The starting design was a 74-residue helical minibinder set against a YEATS family protein from Tenacibaculum, possibly a single domain of it.

Target sequence: MNSRVKTYDIKVRDSIFSPNKKGVNKELIAHYKKNTSRSSKTLYKVYLFIEGKDLPFIKKVKYTLHKTFRNPVKTIERKSDNTNCSLVIWTWGLFNIKVELEDINGEIIHMNHYLNYGSEVKTKGVNWISTT

Starting binder sequence: QYLADLADALEAIEDYSPSDRAHLRRLLRRAERRIRRAGGDRDVEEKAMDDFMLALIKYARENNLDITKFFGEQ

This is the structural model for those sequences.
């Protein structure tokens, strides 16, 4: 029986910038606005991913998105072409994401992550695409 | 995977005209074919998805089509 406590150096991040591309970020940000007296919404392309020193010990990540998404549970295996378990979502808003990390031994670590890409949206130097 | 979710959303939305639905189905089928042809190349898949999203948004604007239900209502 193993009594050792284990803490992984892993964070969940979200960004409008790809974690796997360097240099100038050419992120696609689509803007949809419905002309009504009651609503205007902006649709953002958002990368959801993990990072940290202990990435090599992670087998896969289960992201549970807002309940209004179709099939809100997304499982991303860690692979050589996706070592950060990156998932692209298209979203209107900010919400909590439940995260379950499965390590190479099959043990599950539970985390929560509240989306924060809104701060990046306000940053100058972002390439914007709008269809309004 | 994500494209399949959007295809399901399209079929669940009852308010679209037959012409709008047919056009959106064509956009989905085009993107699906490009993703199949990508053979697992993630950059090609991402490009195909980006192109689909831009085409969808352009069509929605030009035809005054409400697409909010495609993406959830956070």
């Amino acid at each position: 029986m193993n009594s050792r406590v284990k803490t992984y150096d892993i964070k969940v991040r979200d960004s409008i910038f790809s974690p796997n591309k360097k240099g100038v970020n050419k992120e696609l940000i689509a803007h949809y606005k419905k002309n009504t007296s009651r609503s205007s919404k902006t649709l953002y392309k958002v990368y959801l991913f993990i990072e940290g020193k202990d990435l090599p010990f992670i087998k896969k990540v289960k992201y549970t998105l807002h309940k209004t998404f179709r099939n809100p549970v997304k499982t991303i295996e860690r692979k050589s072409d996706n070592t950060n378990c990156s998932l692209v979502i298209w979203t209107w808003g900010l919400f909590n994401i439940k995260v379950e990390l499965e390590d190479i031994n099959g043990e599950i670590i539970h985390m929560n992550h509240y989306l924060n890409y809104g701060s990046e949206v306000k940053t100058k130097g972002v390439n914007w695409i709008s269809t309004t | 995977q994500y494209l399949a979710d959007l295809a399901d959303a399209l079929e669940a939305i009852e308010d679209y005209s037959p012409s709008d639905r047919a056009h959106l189905r064509r956009l989905l089928r085009r993107a699906e074919r490009r993703i199949r042809r990508a053979g697992g190349d993630r950059d090609v898949e991402e490009k195909a998805m980006d192109d689909f999203m831009l085409a969808l948004i352009k069509y929605a604007r030009e035809n005054n089509l409400d697409i909010t239900k495609f993406f959830g209502e956070q």

All structures and binding effects here were computed rather than measured, and they could be mistaken.

The binder's third helix lay across the target's strands, with Glu46 and Asp50 forming salt bridges to target Lys45 and Met53 resting on target Trp90. From the first helix, binder Tyr2 also touched that tryptophan, while Asp5 paired with target Lys74. The binder's C-terminal tail ran along the target's loops and placed Phe71 against target Leu43, Trp90 and Trp92. In each trial, a script made substitutions in the best design so far, called the parent.

## Trial 1: A9Q, R42Y, E46L

The predicted consequence of A9Q, R42Y and E46L for complex formation was a large loss. In the parent, binder Ala9 touched target Arg70, Arg42 lay against target Asp81 and Asn82, and Glu46 made a salt bridge to target Lys45 and a hydrogen bond to target Tyr47. Leucine can form neither bond, which may have contributed, but the variant had no reliable pose to inspect.

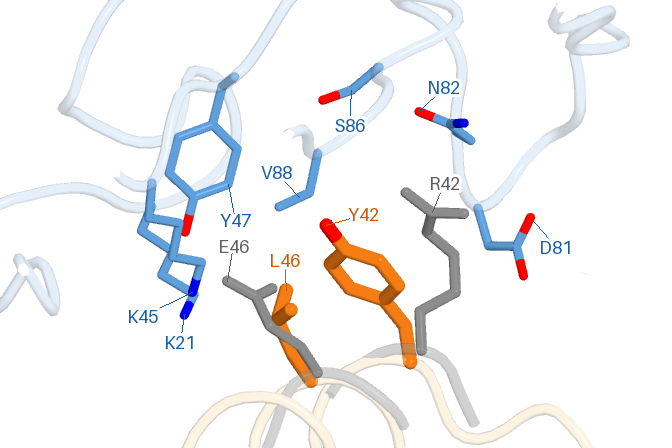
R42Y and E46L overlaid on the parent's pose near target Lys45, Tyr47 and Asp81, with old side chains gray, new ones orange and target residues blue. Only one of the repeated predictions is pictured each time, with dashes for its possible hydrogen bonds; the discussion ignores those that don't recur across predictions.

## Trial 2: Y2F, M53Y

Within the binder, Y2F and M53Y sharply decreased predicted affinity. Both original residues had rested on target Trp90. One substitution removed a hydroxyl, and the other replaced a flexible side chain with a rigid ring. No dependable pose emerged, so the contacts could not show which mattered.

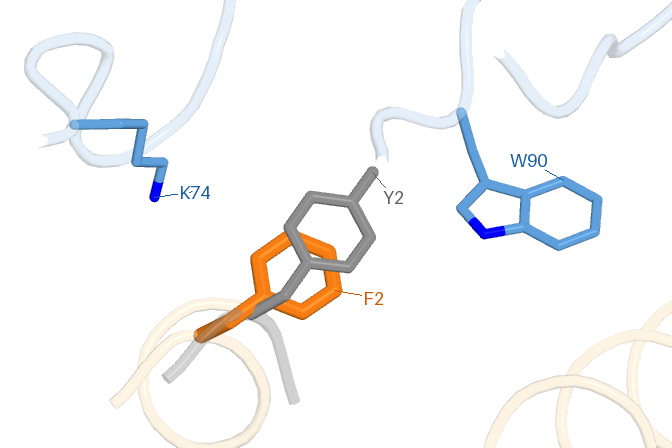
Y2F on the parent's pose, beside target Lys74 and Trp90.

## Trial 3: R42Y, E73G

The mutant carrying R42Y and E73G was classed as roughly neutral for predicted affinity, so the parent stayed. Where binder Arg42 had packed against target Asp81 and Asn82, tyrosine only grazed that region. Binder Gly73 kept the hydrogen bond to target Thr68, a backbone interaction that needs no glutamate side chain. The pose shifted, and binder Gly72 moved its backbone hydrogen bond from target Trp92 to Thr91.

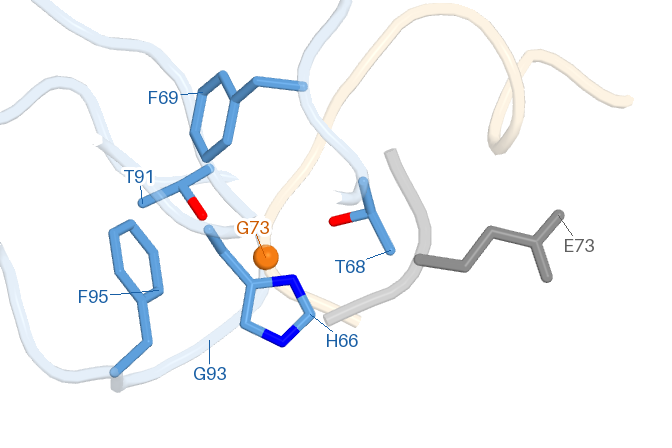
E73G near target His66, Thr68 and Thr91, with the parent overlaid on the variant's pose.

## Trial 4: Y2W, A9Y, D66W

Per the model, binding after Y2W, A9Y and D66W moved far downward from the parent. The original residues had contacted target Trp90, Arg70 and Lys34, respectively, the last through a salt bridge. The variant could not be placed with confidence. Perhaps the added aromatic bulk was hard to accommodate, though no single substitution could be blamed.

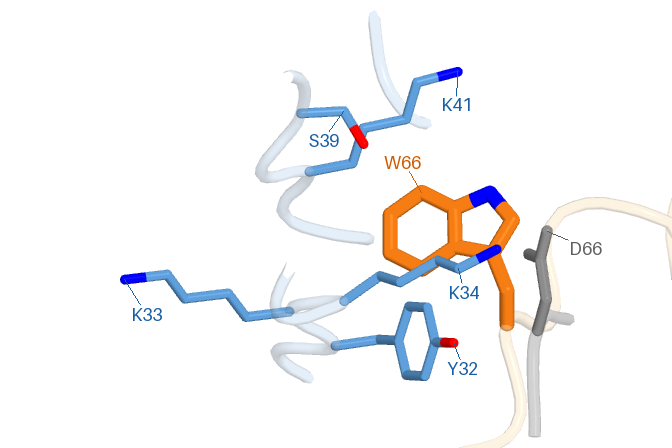
D66W on the parent's pose, near target Tyr32, Lys34 and Lys41.

## Trial 5: R42K, T68P, E73A

For R42K, T68P and E73A, the computed result was a large loss of binding. Binder Arg42 had met target Asp81 and Asn82, binder Thr68 had touched target Trp92, and the backbone of binder Glu73 had bonded to the target's own Thr68. Proline restricts the backbone and lacks an amide hydrogen, so it might have distorted the tail, but there was no trustworthy pose to check.

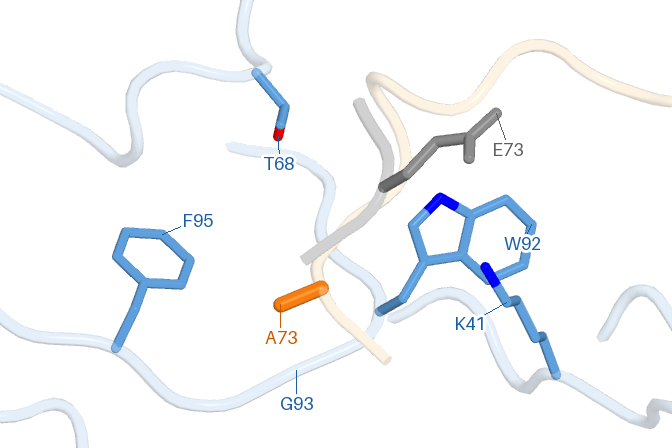
E73A on the parent's pose, near target Thr68, Trp92 and Phe95.

## Trial 6: A60Q, D66E

The A60Q and D66E substitutions greatly decreased the binder's expected affinity. Binder Ala60 had just brushed target Tyr32, and Asp66 had paired with target Lys34. Both side chains grew longer while the negative charge stayed. The variant found no convincing pose, and the old contacts did not explain so large a drop.

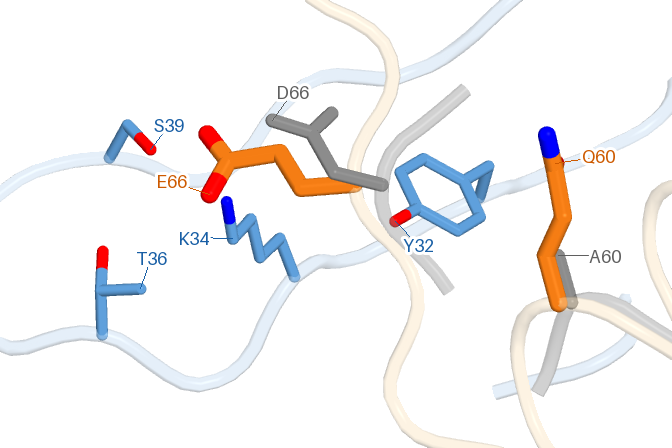
D66E and A60Q on the parent's pose, beside target Tyr32 and Lys34.

## Trial 7: Q1L, D50F

The Q1L and D50F mutant was predicted to be strongly affinity-reducing. Binder Gln1 had made no steady contact, whereas Asp50 had touched target Leu28 and formed a salt bridge with target Lys45. Putting an uncharged ring beside that lysine was a plausible cost, although the variant's placement was too uncertain to confirm it.

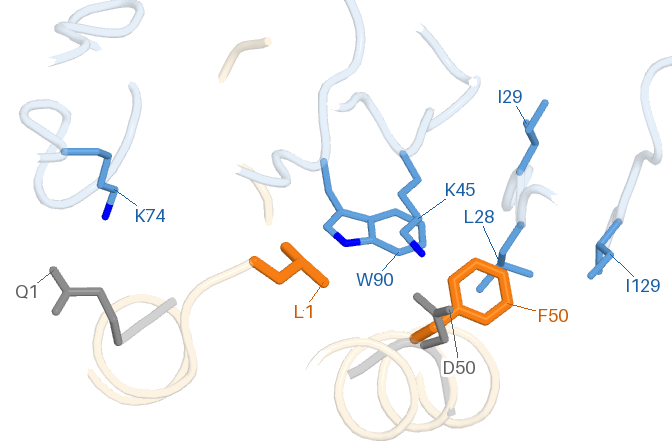
D50F and Q1L on the parent's pose, with target Leu28, Lys45 and Lys74.

## Trial 8: G40A, I57K

Modelled binding after G40A and I57K fell far below the parent's. Binder Gly40 had skimmed target Asp81, and Ile57 had packed against target Ala30. No reliable pose resulted. Lysine may have put a charge into a nonpolar contact, or alanine may have restricted a loop that relied on glycine's flexibility.

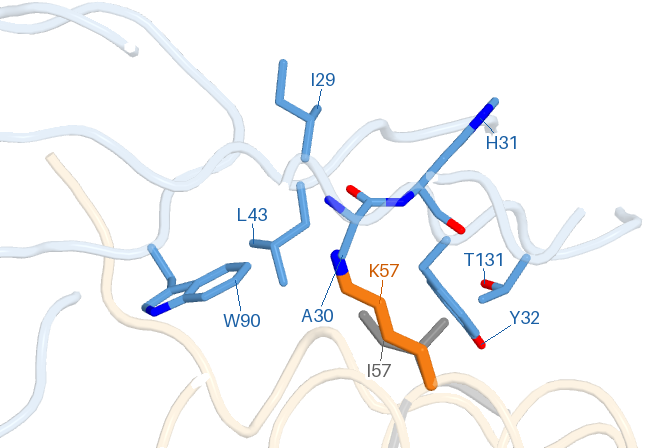
I57K on the parent's pose, near target Ala30, Tyr32 and Leu43.

## Trial 9: E46K, D66W

E46K and D66W brought a large loss in predicted complex formation. Binder Glu46 and Asp66 had formed salt bridges with target Lys45 and Lys34, respectively. Both acids were now gone, and the new lysine could have repelled target Lys45. Without a credible pose, that remained an inference from charge.

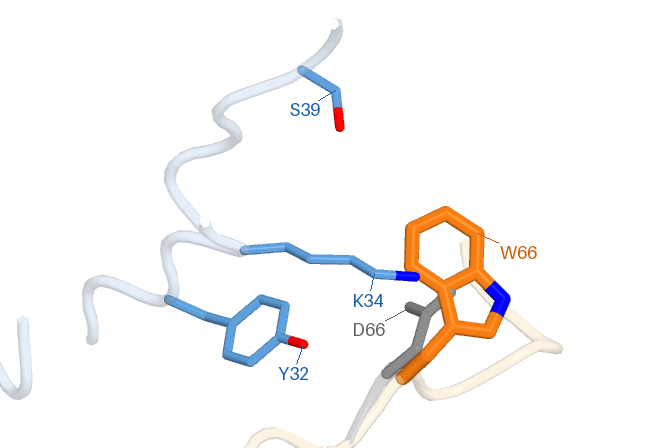
D66W on the parent's pose, beside target Tyr32, Lys34 and Ser39.

## Trial 10: D50Y, I57N, F71L

Together, D50Y, I57N and F71L decreased the binder's predicted affinity. It adopted a different pose, in which binder Tyr50 left target Lys45 for a patch including target Ile16, Tyr44 and Trp128. Binder Asn57 hydrogen-bonded to the backbone of target Trp92 and Leu94, where isoleucine had touched target Ala30. Binder Leu71 kept target Trp92 but lost Leu43 and Trp90. The new contacts apparently did not make up for the arrangement they replaced.

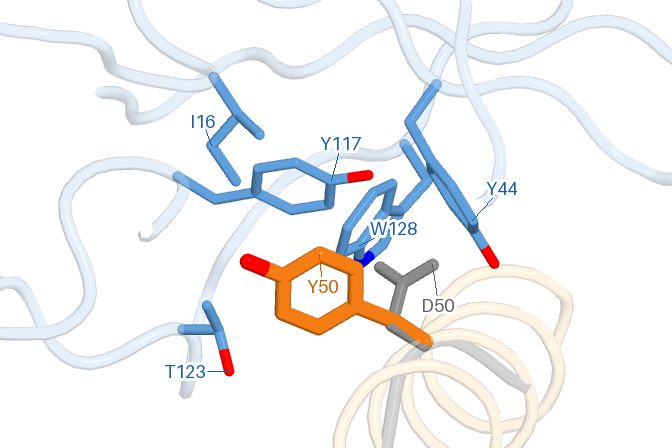
D50Y among target Ile16, Tyr44, Tyr117 and Trp128, with the parent overlaid on the variant's pose.

## Trial 11: M53L, R61W, I67F

The prediction classed M53L, R61W and I67F as an affinity-reducing combination. Binder Leu53 still rested on target Trp90, but position 61 moved from target Thr131 to Thr36, and position 67 from target Tyr32 to Trp92. Farther away, binder Tyr2 lost target Trp90, and Asp5 lost its hydrogen bond to target Asn71. These rearrangements may have outweighed a new salt bridge between binder Asp43 and target Lys21.

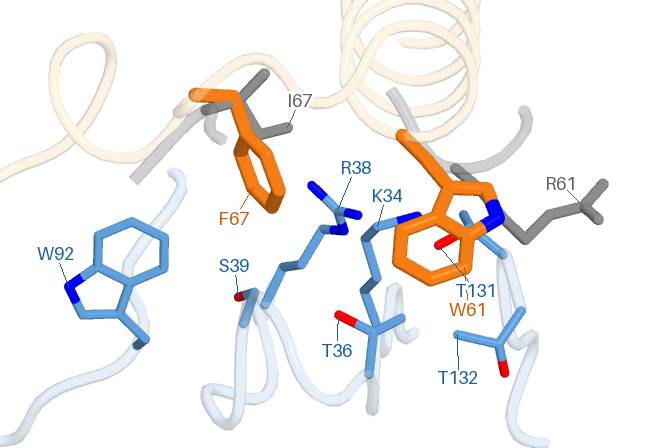
R61W and I67F with target Thr36, Trp92 and Thr131.

## Trial 12: A9D, D66F, Q74Y

Relative to the parent, computed binding after A9D, D66F and Q74Y moved steeply downward. Binder Ala9 had touched target Arg70, Asp66 had paired with target Lys34, and Gln74 had nestled against target His66, Phe69 and Phe95 while hydrogen-bonding to target Thr91. An acid near arginine and a ring near aromatics both sound reasonable, yet the combination gave no dependable pose, and the cause stayed unresolved.

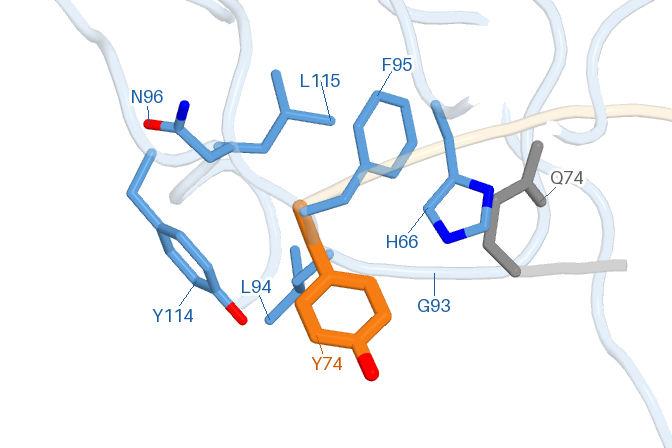
Q74Y on the parent's pose, near target His66, Leu94 and Phe95.

## Trial 13: Y2M, D66W, I67V

The expected effect of Y2M, D66W and I67V on complex formation was a large loss. The binder gave up a ring against target Trp90, an acid beside target Lys34 and a little nonpolar bulk against target Tyr32. Its placement became uncertain. Every variant replacing binder Asp66 had fared badly, but each carried other substitutions too.

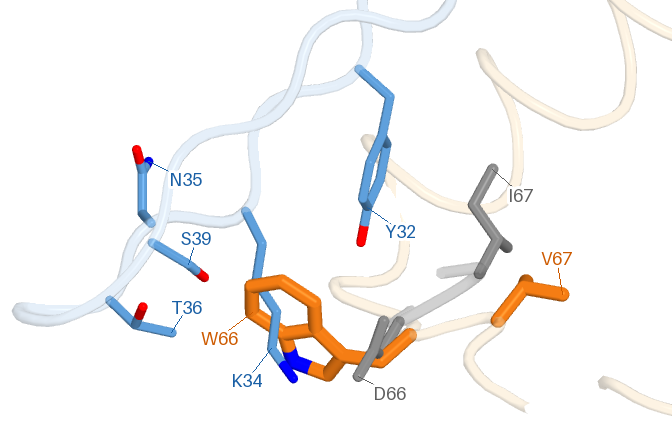
D66W and I67V on the parent's pose, beside target Tyr32, Lys34 and Asn35.

## Trial 14: D8K, A12L

Within the binder, D8K and A12L greatly decreased modelled affinity. Both original residues had been just within reach of target Arg70. Reversing a charge beside that arginine could have caused repulsion, and leucine could have crowded it, but no firm pose was available to distinguish these ideas.

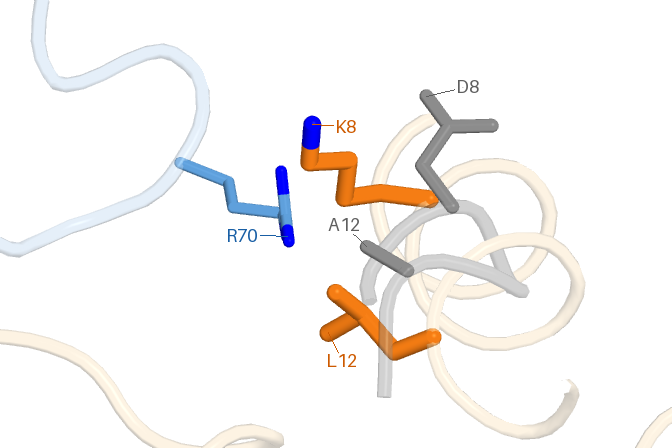
A12L and D8K on the parent's pose, next to target Arg70.

## Trial 15: D41S, T68S, E73G

The mutant with D41S, T68S and E73G was predicted to be affinity-enhancing and became the parent. Binder position 41 made no steady contact before or after. Binder Ser68 touched target Lys34 where threonine had touched target Trp92, and Gly73 kept the backbone bond to target Thr68. As in trial 3, binder Gly72 switched from target Trp92 to Thr91.

Smaller side chains may have let the tail settle more comfortably, though no substitution was isolated. Binder Asp66 also lost its salt bridge to target Lys34, which suggested that this pairing was dispensable.

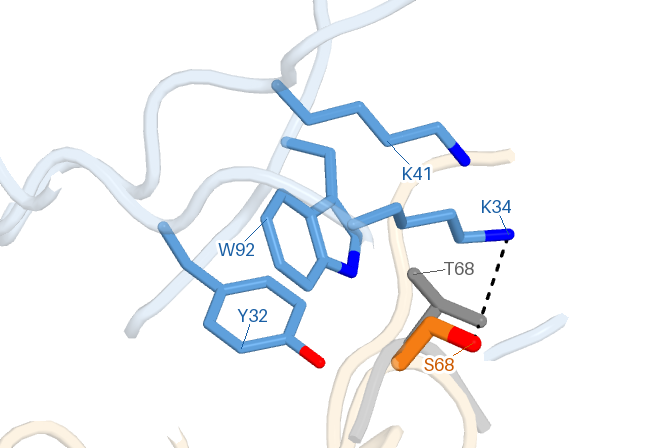
T68S with target Tyr32, Lys34, Lys41 and Trp92.

## Trial 16: R42Y, M53Y

Per the model, binding after R42Y and M53Y moved upward, and both were carried forward. Binder Tyr42 kept arginine's contacts with target Asp81 and Asn82, adding a backbone hydrogen bond to Asp81, plus packing and a hydrogen bond with target Ser86. Binder Tyr53 took methionine's place on target Trp90, joined there by Leu54. Binder Gly40 gained a backbone bond to target Lys79, while Asp5 lost some packing.

Tyrosine offers both a broad ring and a polar hydroxyl, which plausibly suited these sites. Each substitution had appeared in discarded variants, so its value seemed to depend on the surrounding sequence.

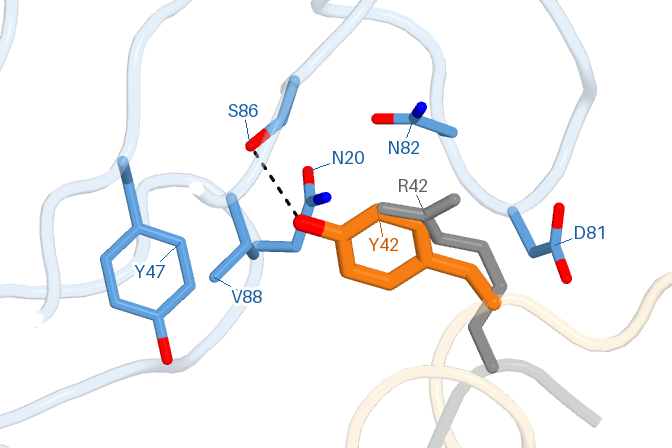
R42Y with target Asp81, Asn82, Ser86 and Val88.

## Trial 17: Y42H, L54F, S68W

For Y42H, L54F and S68W, the predicted consequence was a large loss of binding, and the parent stayed. Binder His42 kept the backbone bond to target Asp81 but no longer reached target Ser86. Binder Phe54 left target Trp90 for Ala30 and Ile129. Binder Ser68 had returned to target Trp92 in the parent, and tryptophan added target Lys34 and Lys41 to that contact. Binder Glu46 also lost a salt bridge to target Lys21. The extra packing apparently failed to offset these losses.

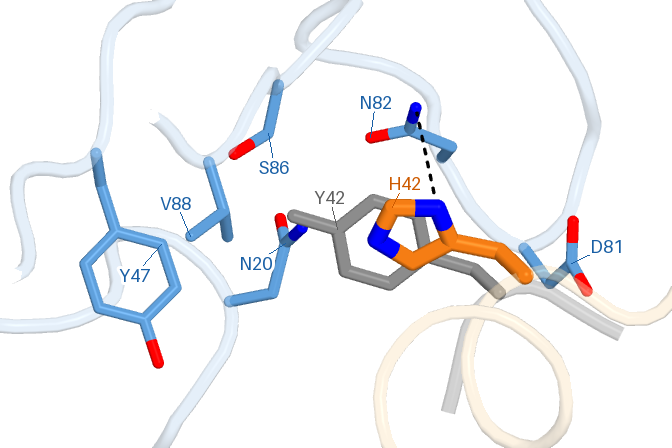
Y42H with target Asp81, Asn82 and Ser86.

## The best design and what the target wants

The best design came from trial 16 and carried D41S, R42Y, M53Y, T68S and E73G. Its predicted binding was far better than the start's, with a confidently modelled interface.

Final binder sequence: QYLADLADALEAIEDYSPSDRAHLRRLLRRAERRIRRAGGSYDVEEKAMDDFYLALIKYARENNLDISKFFGGQ

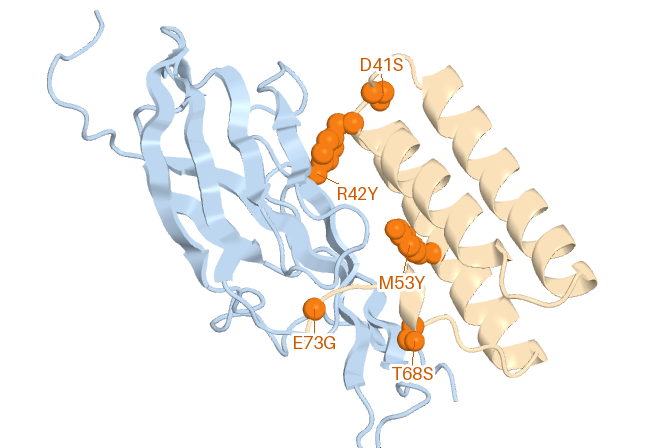
The final complex, with the target pale blue, the binder pale orange and side chains that differ from the start as orange spheres.

The predictions favored acids facing the target's lysines: binder Glu46 and Asp50 at target Lys45, and binder Asp5 at target Lys74. They favored aromatic and nonpolar side chains over target Trp90, supplied by binder Tyr53, Leu54 and Phe71, with the last also covering target Leu43 and Trp92. At binder position 42, they favored a tyrosine reaching target Asp81, Asn82 and Ser86, at least alongside the other retained substitutions. In the tail, they favored Ile67 against target Tyr32 and small residues at 68, 72 and 73, with the glycine backbones bonding to target Thr91 and Thr68.

The predictions disfavored combinations that removed the binder's acids at 46 or 50, put lysine at 8, made 57 polar or charged, replaced Tyr2 or Asp66, or added proline or larger rings to the tail. Because substitutions always came in groups, these cautions apply most firmly to the combinations tried.